Side-chain replacements in a minibinder against a nuclease domain-containing protein

The target is the Phage-Barnase-EndoU-ColicinE5/D-RelE like nuclease 2 domain-containing protein from the Parcubacteria group, or possibly one domain of it.

Target sequence: MFDNNTHCPYYWIKERFVSPFGTIELTAEREKHIVLFHPEVRGQRKHVNATLAEPEVIRRSRFDPKVFILYRMISQGKYLAVVVKTNHRNFILTAYLTRNIQQS

Starting binder sequence: MSAKELISKVEKAFLSDDDEAFKDAASSLKNFLSDPKVSRKDKRLVIQNVSPFLAIVRPKKSSKYYKRYRRLYRILEFYARFLGFGKENNQ

The two are predicted to dock like this:
Amino acid sequence: MFDNNTHCPYYWIKERFVSPFGTIELTAEREKHIVLFHPEVRGQRKHVNATLAEPEVIRRSRFDPKVFILYRMISQGKYLAVVVKTNHRNFILTAYLTRNIQQS
Amino acid sequence: MSAKELISKVEKAFLSDDDEAFKDAASSLKNFLSDPKVSRKDKRLVIQNVSPFLAIVRPKKSSKYYKRYRRLYRILEFYARFLGFGKENNQ
């Protein structure tokens, strides 16, 4: 559950990004998740910004119609993927490097 | 079992109607991540691929997949912390 209405510091908004969905927020808790599971994304903030602002490919989750994966190539054959949940507020769920784009 | 084979097994079993297949895949995941003979690189590869899958499938609490999601997430979180992945500066 992603919830900014708790008084837990992990739900505090650390950064906001511009995207085709509007503003996308990164909470402290999601940042800690990304650091733990996807430390290769550390230092890729410019690529995260670019991927959210101007994604080359957008895919919808086959499981949650409000979840999207935004992709942008950062080097030959390697994509940054940013997974976002969209609702009245939009949030980053995770980000990672991949060679594969989800098929529709 | 290779890292790629394990990732595929876990993802397929997560979606399966066969609960025993899921239990076997979760057990395989634990065994792989706890095995001192498996390289840190291979353990990282498994965690880095299963974690995004869980974010993409993200079931509601009422879903039949919720218990499976919780079990896999707890396994990944425990081993990512145990292996120190979040403390690395360059990966």

Every structure and binding effect described here is a computational prediction, not a measurement.

(1) Modeling suggests that, with I56->L, R58->N and F85->M, the binder loses much of its affinity for the target. In the starting design, binder I56 on helix 3 packs against target F63 and V83. In the binder's loops, R58 has no stable partner and F85 only grazes target L36 and P39. The mutant cannot be placed reliably on the target, and the loss cannot be assigned to any one replacement. The starting design remains the current lead.

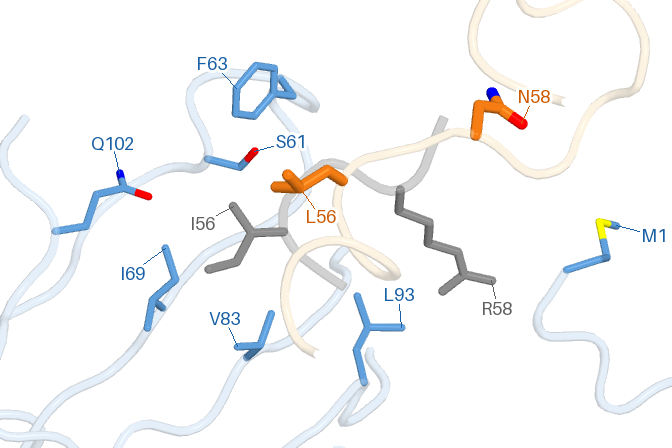
Binder I56->L and R58->N overlaid on the earlier pose near target S61, F63, V83 and L93, with old side chains gray, new ones orange and target residues blue. Only one of the repeated predictions is pictured each time, with dashes for its possible hydrogen bonds; the description keeps to bonds found in a majority of the models.

(2) The complex formed by the target and the binder bearing L76->Q, E88->H and N89->S is likely much looser than with the current lead. Binder L76 on helix 4 rests against target F37, while loop residues E88 and N89 make little or no contact. No dependable binding mode emerges. Placing a polar amide against the phenyl ring is a plausible cause, although that replacement is not tested alone.

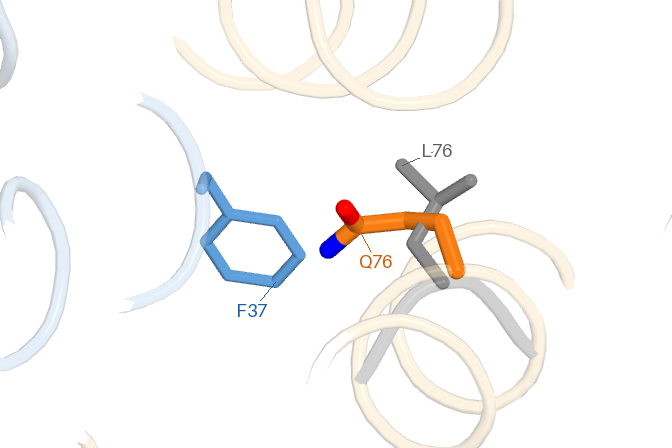
Binder L76->Q overlaid on the earlier pose beside target F37.

(3) Here I47->Y is examined, and predicted binding is greatly diminished by it. Binder I47 meets target F37 from helix 3, and with tyrosine in its place the binder's position becomes uncertain. The space beside F37 probably suits a compact aliphatic group better than a long ring with a polar tip.

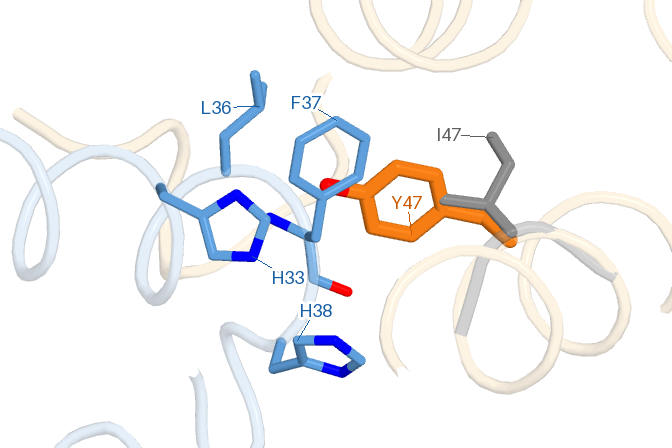
Binder I47->Y on the earlier pose, with target H33, L36, F37 and H38.

(4) Introduced together, I56->K and R58->K are a major setback for predicted binding. The first puts a charged side chain where binder I56 contacts the nonpolar target residues F63 and V83, and the second preserves the loop's positive charge. Lost packing at position 56 may contribute, but without a reliable model of the complex the two effects cannot be separated.

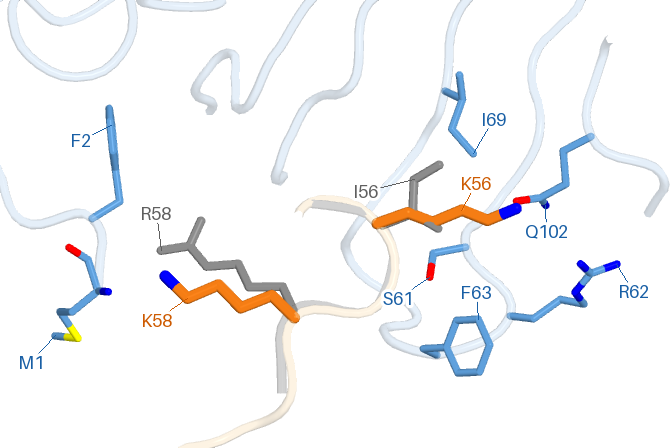
Binder I56->K and R58->K on the earlier pose, near target S61, R62, F63 and I69.

(5) Mutant S51->A has lower predicted affinity than the current lead. Binder S51 on helix 3 lies against target F37 and hydrogen-bonds to target H38. Alanine is similarly small but has no hydroxyl, and the mutant has no well-defined placement. The result suggests that the hydrogen bond helps to position the helix.

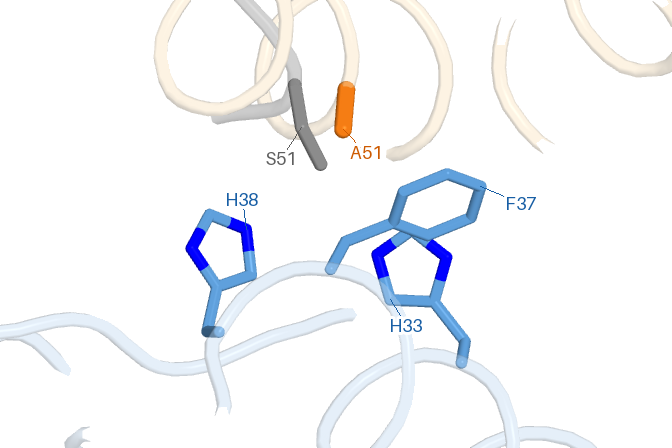
Binder S51->A with target H33, F37 and H38.

(6) Modeling suggests that Q48->E with R58->G costs the binder a large part of its affinity. Binder Q48 on helix 3 hydrogen-bonds to target E40. Glutamate would remove the donor and bring like charges together, while glycine could make the loop at position 58 more flexible. Either might explain why no convincing complex is found.

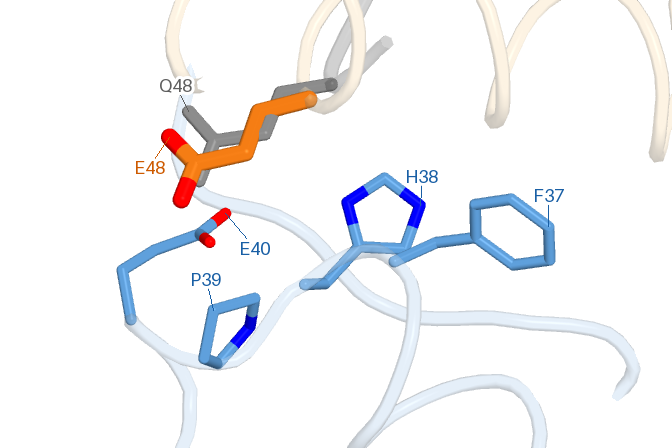
Binder Q48->E with target F37, H38, P39 and E40.

(7) The complex with the binder bearing S51->Y is likely far looser than with the current lead, and its geometry is unresolved. Tyrosine keeps a hydroxyl but holds it much farther from the backbone, probably too far to reproduce the serine's bond to target H38, and its ring may crowd target F37. Together with mutant 5, this suggests that binder position 51 needs both small size and a hydrogen-bonding group.

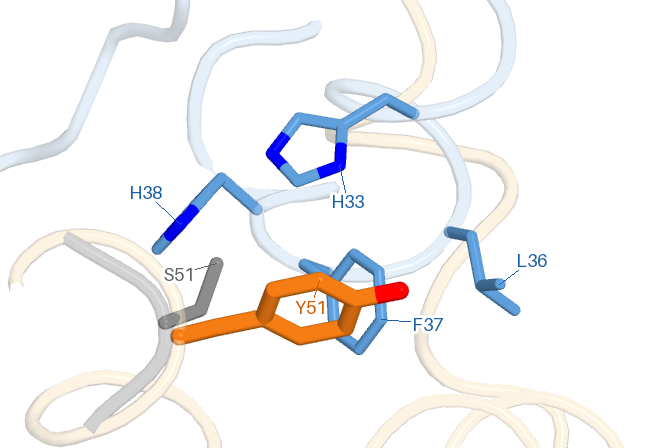
Binder S51->Y overlaid on the earlier pose, with target H33, L36, F37 and H38.

(8) Here R58->M is examined alone, and computed binding is sharply reduced. The replacement exchanges a charged residue in the binder's loop for a nonpolar one, and the mutant does not settle into a clear position. Because R58 has no persistent target contact in the current lead, the contacts do not explain this loss.

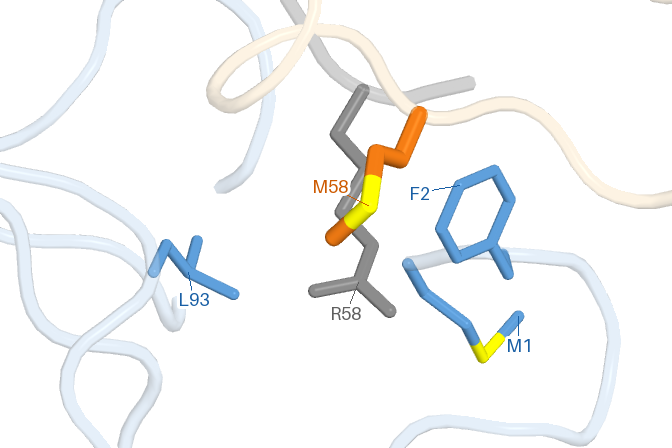
Binder R58->M with target M1, F2 and L93.

(9) Introduced into this binder, V10->I, S28->D and Y73->D are expected to be a severe setback for binding. Binder V10 on helix 1 and S28 on helix 2 have no regular target partners, whereas Y73 on helix 4 packs against target F37. The mutant yields no trustworthy complex. Trading an aromatic contact for a short carboxylate is the most direct explanation, though the other replacements may contribute.

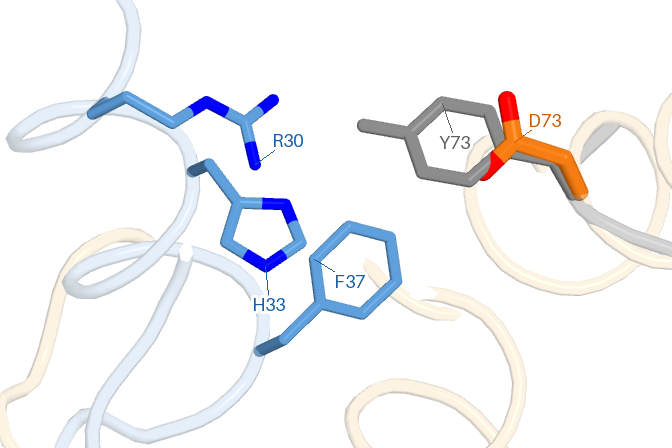
Binder Y73->D on the earlier pose, near target R30, H33 and F37.

(10) Mutant V57->Y is similar to the current lead in predicted affinity. At this position on binder helix 3, valine and tyrosine both contact target F63. There appears to be room for a ring, but the added bulk finds no new partner, and the replacement is not carried forward.

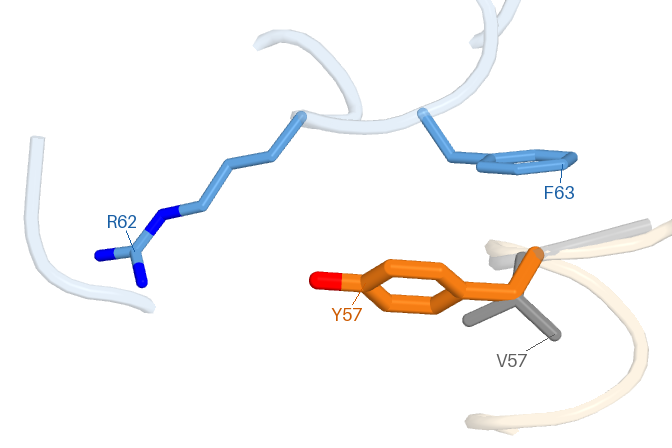
Binder V57->Y with target R62 and F63.

(11) Modeling suggests a large loss of affinity upon Q48->K, R58->L and F85->Y. Lysine could in principle turn the hydrogen bond between binder Q48 and target E40 into a salt bridge, but no reliable structure is available to show one. The mutant also makes position 58 nonpolar, as in mutant 8, and adds a hydroxyl near target L36 and P39, so lysine cannot be judged separately.

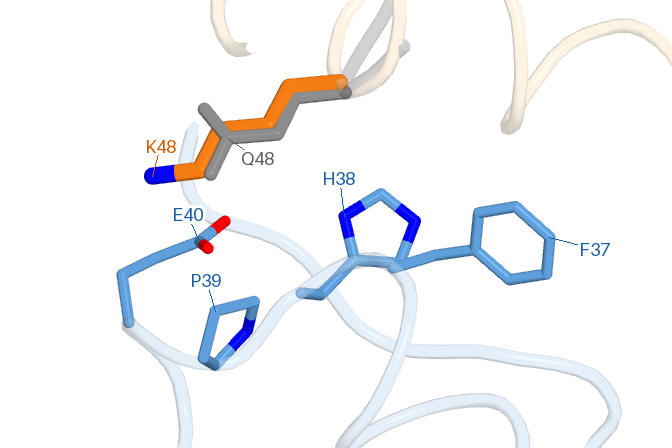
Binder Q48->K overlaid on the earlier pose, with target F37, H38, P39 and E40.

(12) The complex with the binder bearing F85->V is likely much looser than with the current lead. Binder F85 only brushes target L36 and P39, so its contacts hardly account for the size of the loss or for the mutant's uncertain placement. A short, branched valine may fill the local space poorly or alter the loop's shape.

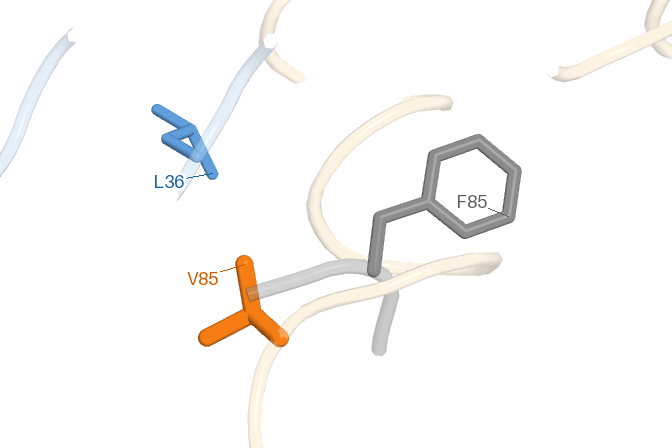
Binder F85->V beside target L36.

(13) Here P52->I is examined, and predicted binding is greatly enhanced by it. Like the proline, binder I52 on helix 3 packs against target H38 and Y96. Elsewhere, binder A55 gains contact with target L93, and binder R58 forms a salt bridge with target E29. Isoleucine offers the target's rings more nonpolar surface and restores the backbone NH that proline lacks, which may let the helix seat better. This mutant becomes the current lead.

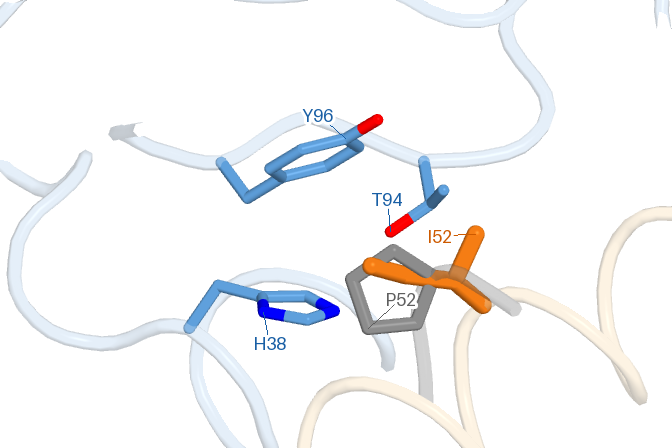
Binder P52->I with target H38, T94 and Y96.

(14) Introduced into the current lead, Q48->Y, Y73->F and E77->I are a large setback for modeled binding. Before the change, binder Q48 touches target H38 and hydrogen-bonds to target E40, while binder Y73 and E77 on helix 4 contact target F37 and L36, respectively. The new contacts cannot be established. Losing the glutamine amide is a reasonable suspect, in line with mutants 6 and 11, but none of these isolates position 48.

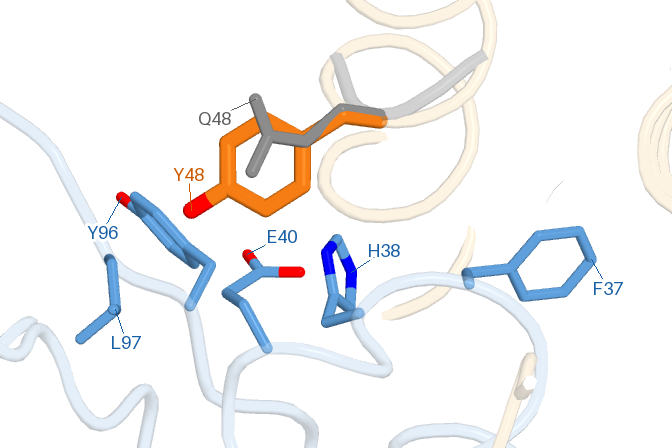
Binder Q48->Y on the earlier pose, near target F37, H38, E40 and Y96.

(15) The mutant carrying F53->V, I56->L and A80->R has far lower predicted affinity than the current lead. In that lead, binder F53 on helix 3 contacts target F63, binder I56 contacts target S61, F63 and V67, and binder A80 on helix 4 sits against target F37. Valine would offer F63 less surface, and arginine would put a long, charged chain where a methyl group meets F37. With no credible arrangement for the mutant, the cause remains open.

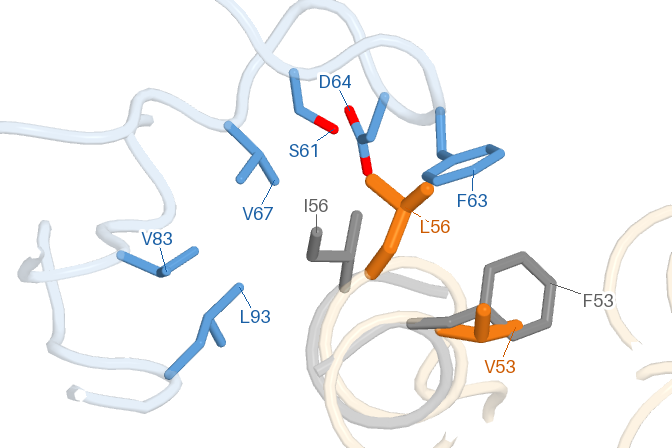
Binder I56->L and F53->V on the earlier pose, with target S61, F63, V67 and V83.

(16) Modeling suggests that, with K60->E, Y65->L and F85->M, the binder gains affinity. Binder F85 only skims target P39, whereas M85 packs against target F37, perhaps because its flexible chain can adapt to the ring. Binder Q48 gains a hydrogen bond to the backbone of target F37, and binder E77 loses contact with target L36. Binder positions 60, in a loop, and 65, on helix 4, have no lasting target contact before or after. Methionine is thus a plausible but unproven source of the gain, and all three replacements pass into the current lead.

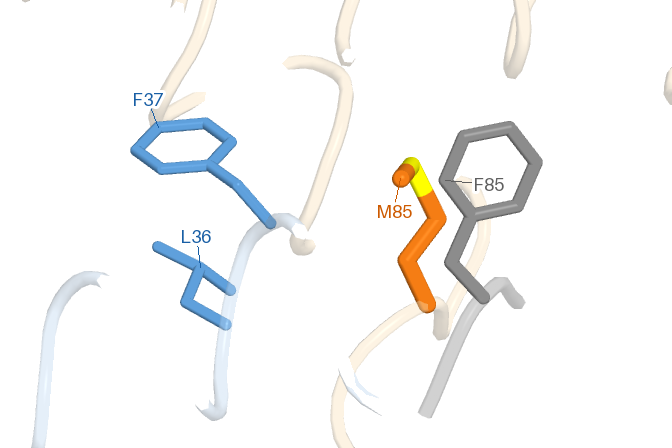
Binder F85->M with target L36 and F37.

(17) The complex with the binder bearing E11->M, A55->G and N89->G is likely far looser than with the current lead. Binder M11 on helix 1 packs against target F63, which the glutamate scarcely reaches. However, binder G55 retains little of the alanine's contact with target L93 and T94, and binder G89 loses the asparagine's packing on target P39 and its hydrogen bond to that residue's backbone. These losses, perhaps with glycine destabilizing helix 3, appear to outweigh the new contact.

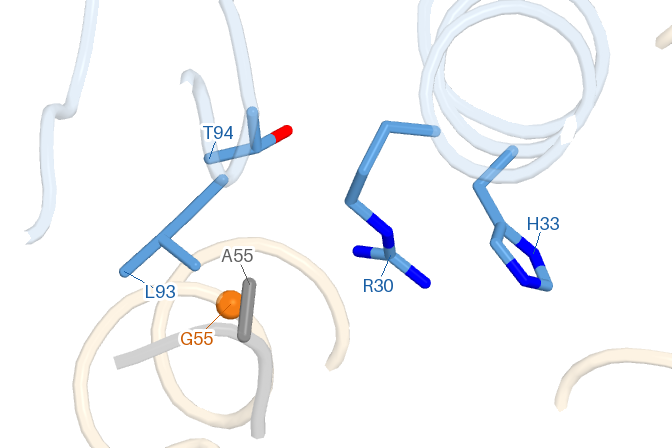
Binder A55->G with target R30, H33, L93 and T94.

(18) Here I56->L and R58->N are examined together, and predicted binding is enhanced. Binder L56 keeps contact with target F63 and V83, trades target V67 for I69 and S61, and hydrogen-bonds to S61 through its backbone. Binder R58 pairs with target E29 but lies close to the like charge of target R30; N58 instead hydrogen-bonds to target D64 and rests on V67 and L93. Binder E60 gains a salt bridge with target K85, while binder A55 leaves target L93. The mutant becomes the current lead. The same residues at 56, 58 and 85 fare poorly in mutant 1, so their value appears to depend on one or more of P52->I, K60->E and Y65->L.

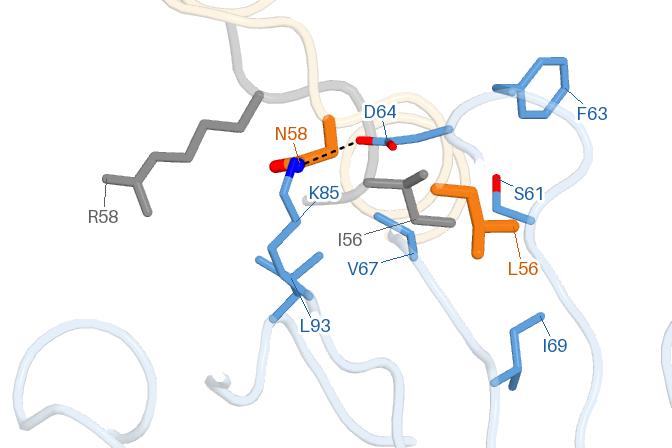
Binder I56->L and R58->N with target S61, F63, D64, V67, I69, K85 and L93.

(19) Introduced into this binder, L56->K is predicted to be a roughly neutral change for binding. Lysine preserves the backbone hydrogen bond to target S61 and the packing on target F63 and I69, but no longer packs against S61 or V83. Its methylene chain probably stands in for much of the leucine. The replacement is not retained.

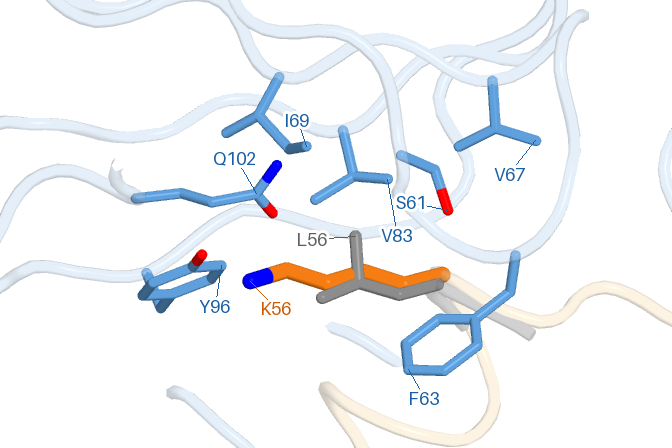
Binder L56->K with target S61, F63, I69 and V83.

The best design overall is mutant 18, which carries P52->I, I56->L, R58->N, K60->E, Y65->L and F85->M. It is predicted to bind far better than the starting design, and its interface is modeled with confidence.

Final binder sequence: MSAKELISKVEKAFLSDDDEAFKDAASSLKNFLSDPKVSRKDKRLVIQNVSIFLALVNPEKSSKLYKRYRRLYRILEFYARFLGMGKENNQ

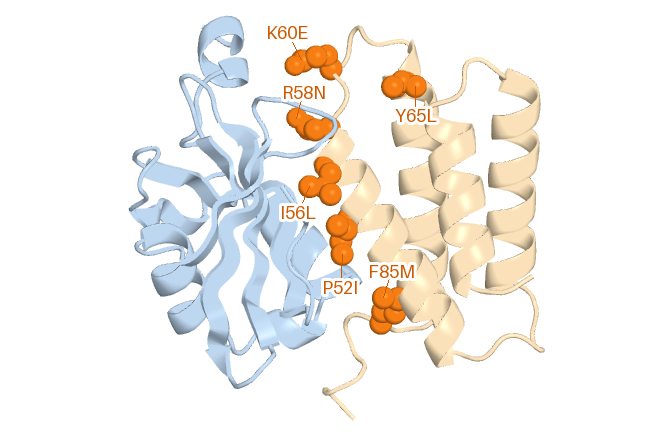
The final complex, with the target pale blue, the binder pale orange and side chains that differ from the start shown as orange spheres.

The predictions favor a binder that covers the target's nonpolar patches around F37 and F63. Target F37 is surrounded by binder I47, S51, Y73, L76, A80 and M85, with binder A80 and R81 covering the adjacent target L36. The favored side chains here are aliphatic at 47 and 76, aromatic at 73, small at 80, and long and nonpolar at 85, although the evidence for 73, 76 and 80 comes from combined replacements. Target F63 is met by binder L15, F53, L56 and V57. This patch appears more tolerant, accepting tyrosine at 57 in the starting design and lysine at 56 in the final one, without gain.

Between the patches, the predictions favor a small hydrogen-bonding residue at binder position 51 for target H38, and isoleucine over proline at 52 against target H38 and Y96, the clearest gain from a single replacement. The best design also keeps glutamine at 48 for the backbone of target F37 and alanine at 55 for target T94. In that setting, binder N58 and E60 suit target D64 and K85. The models argue against tyrosine at binder positions 47 or 51, alanine at 51, methionine at 58 and valine at 85 and, less directly, against glycine at 55 or strongly polar replacements on helix 4 facing target F37.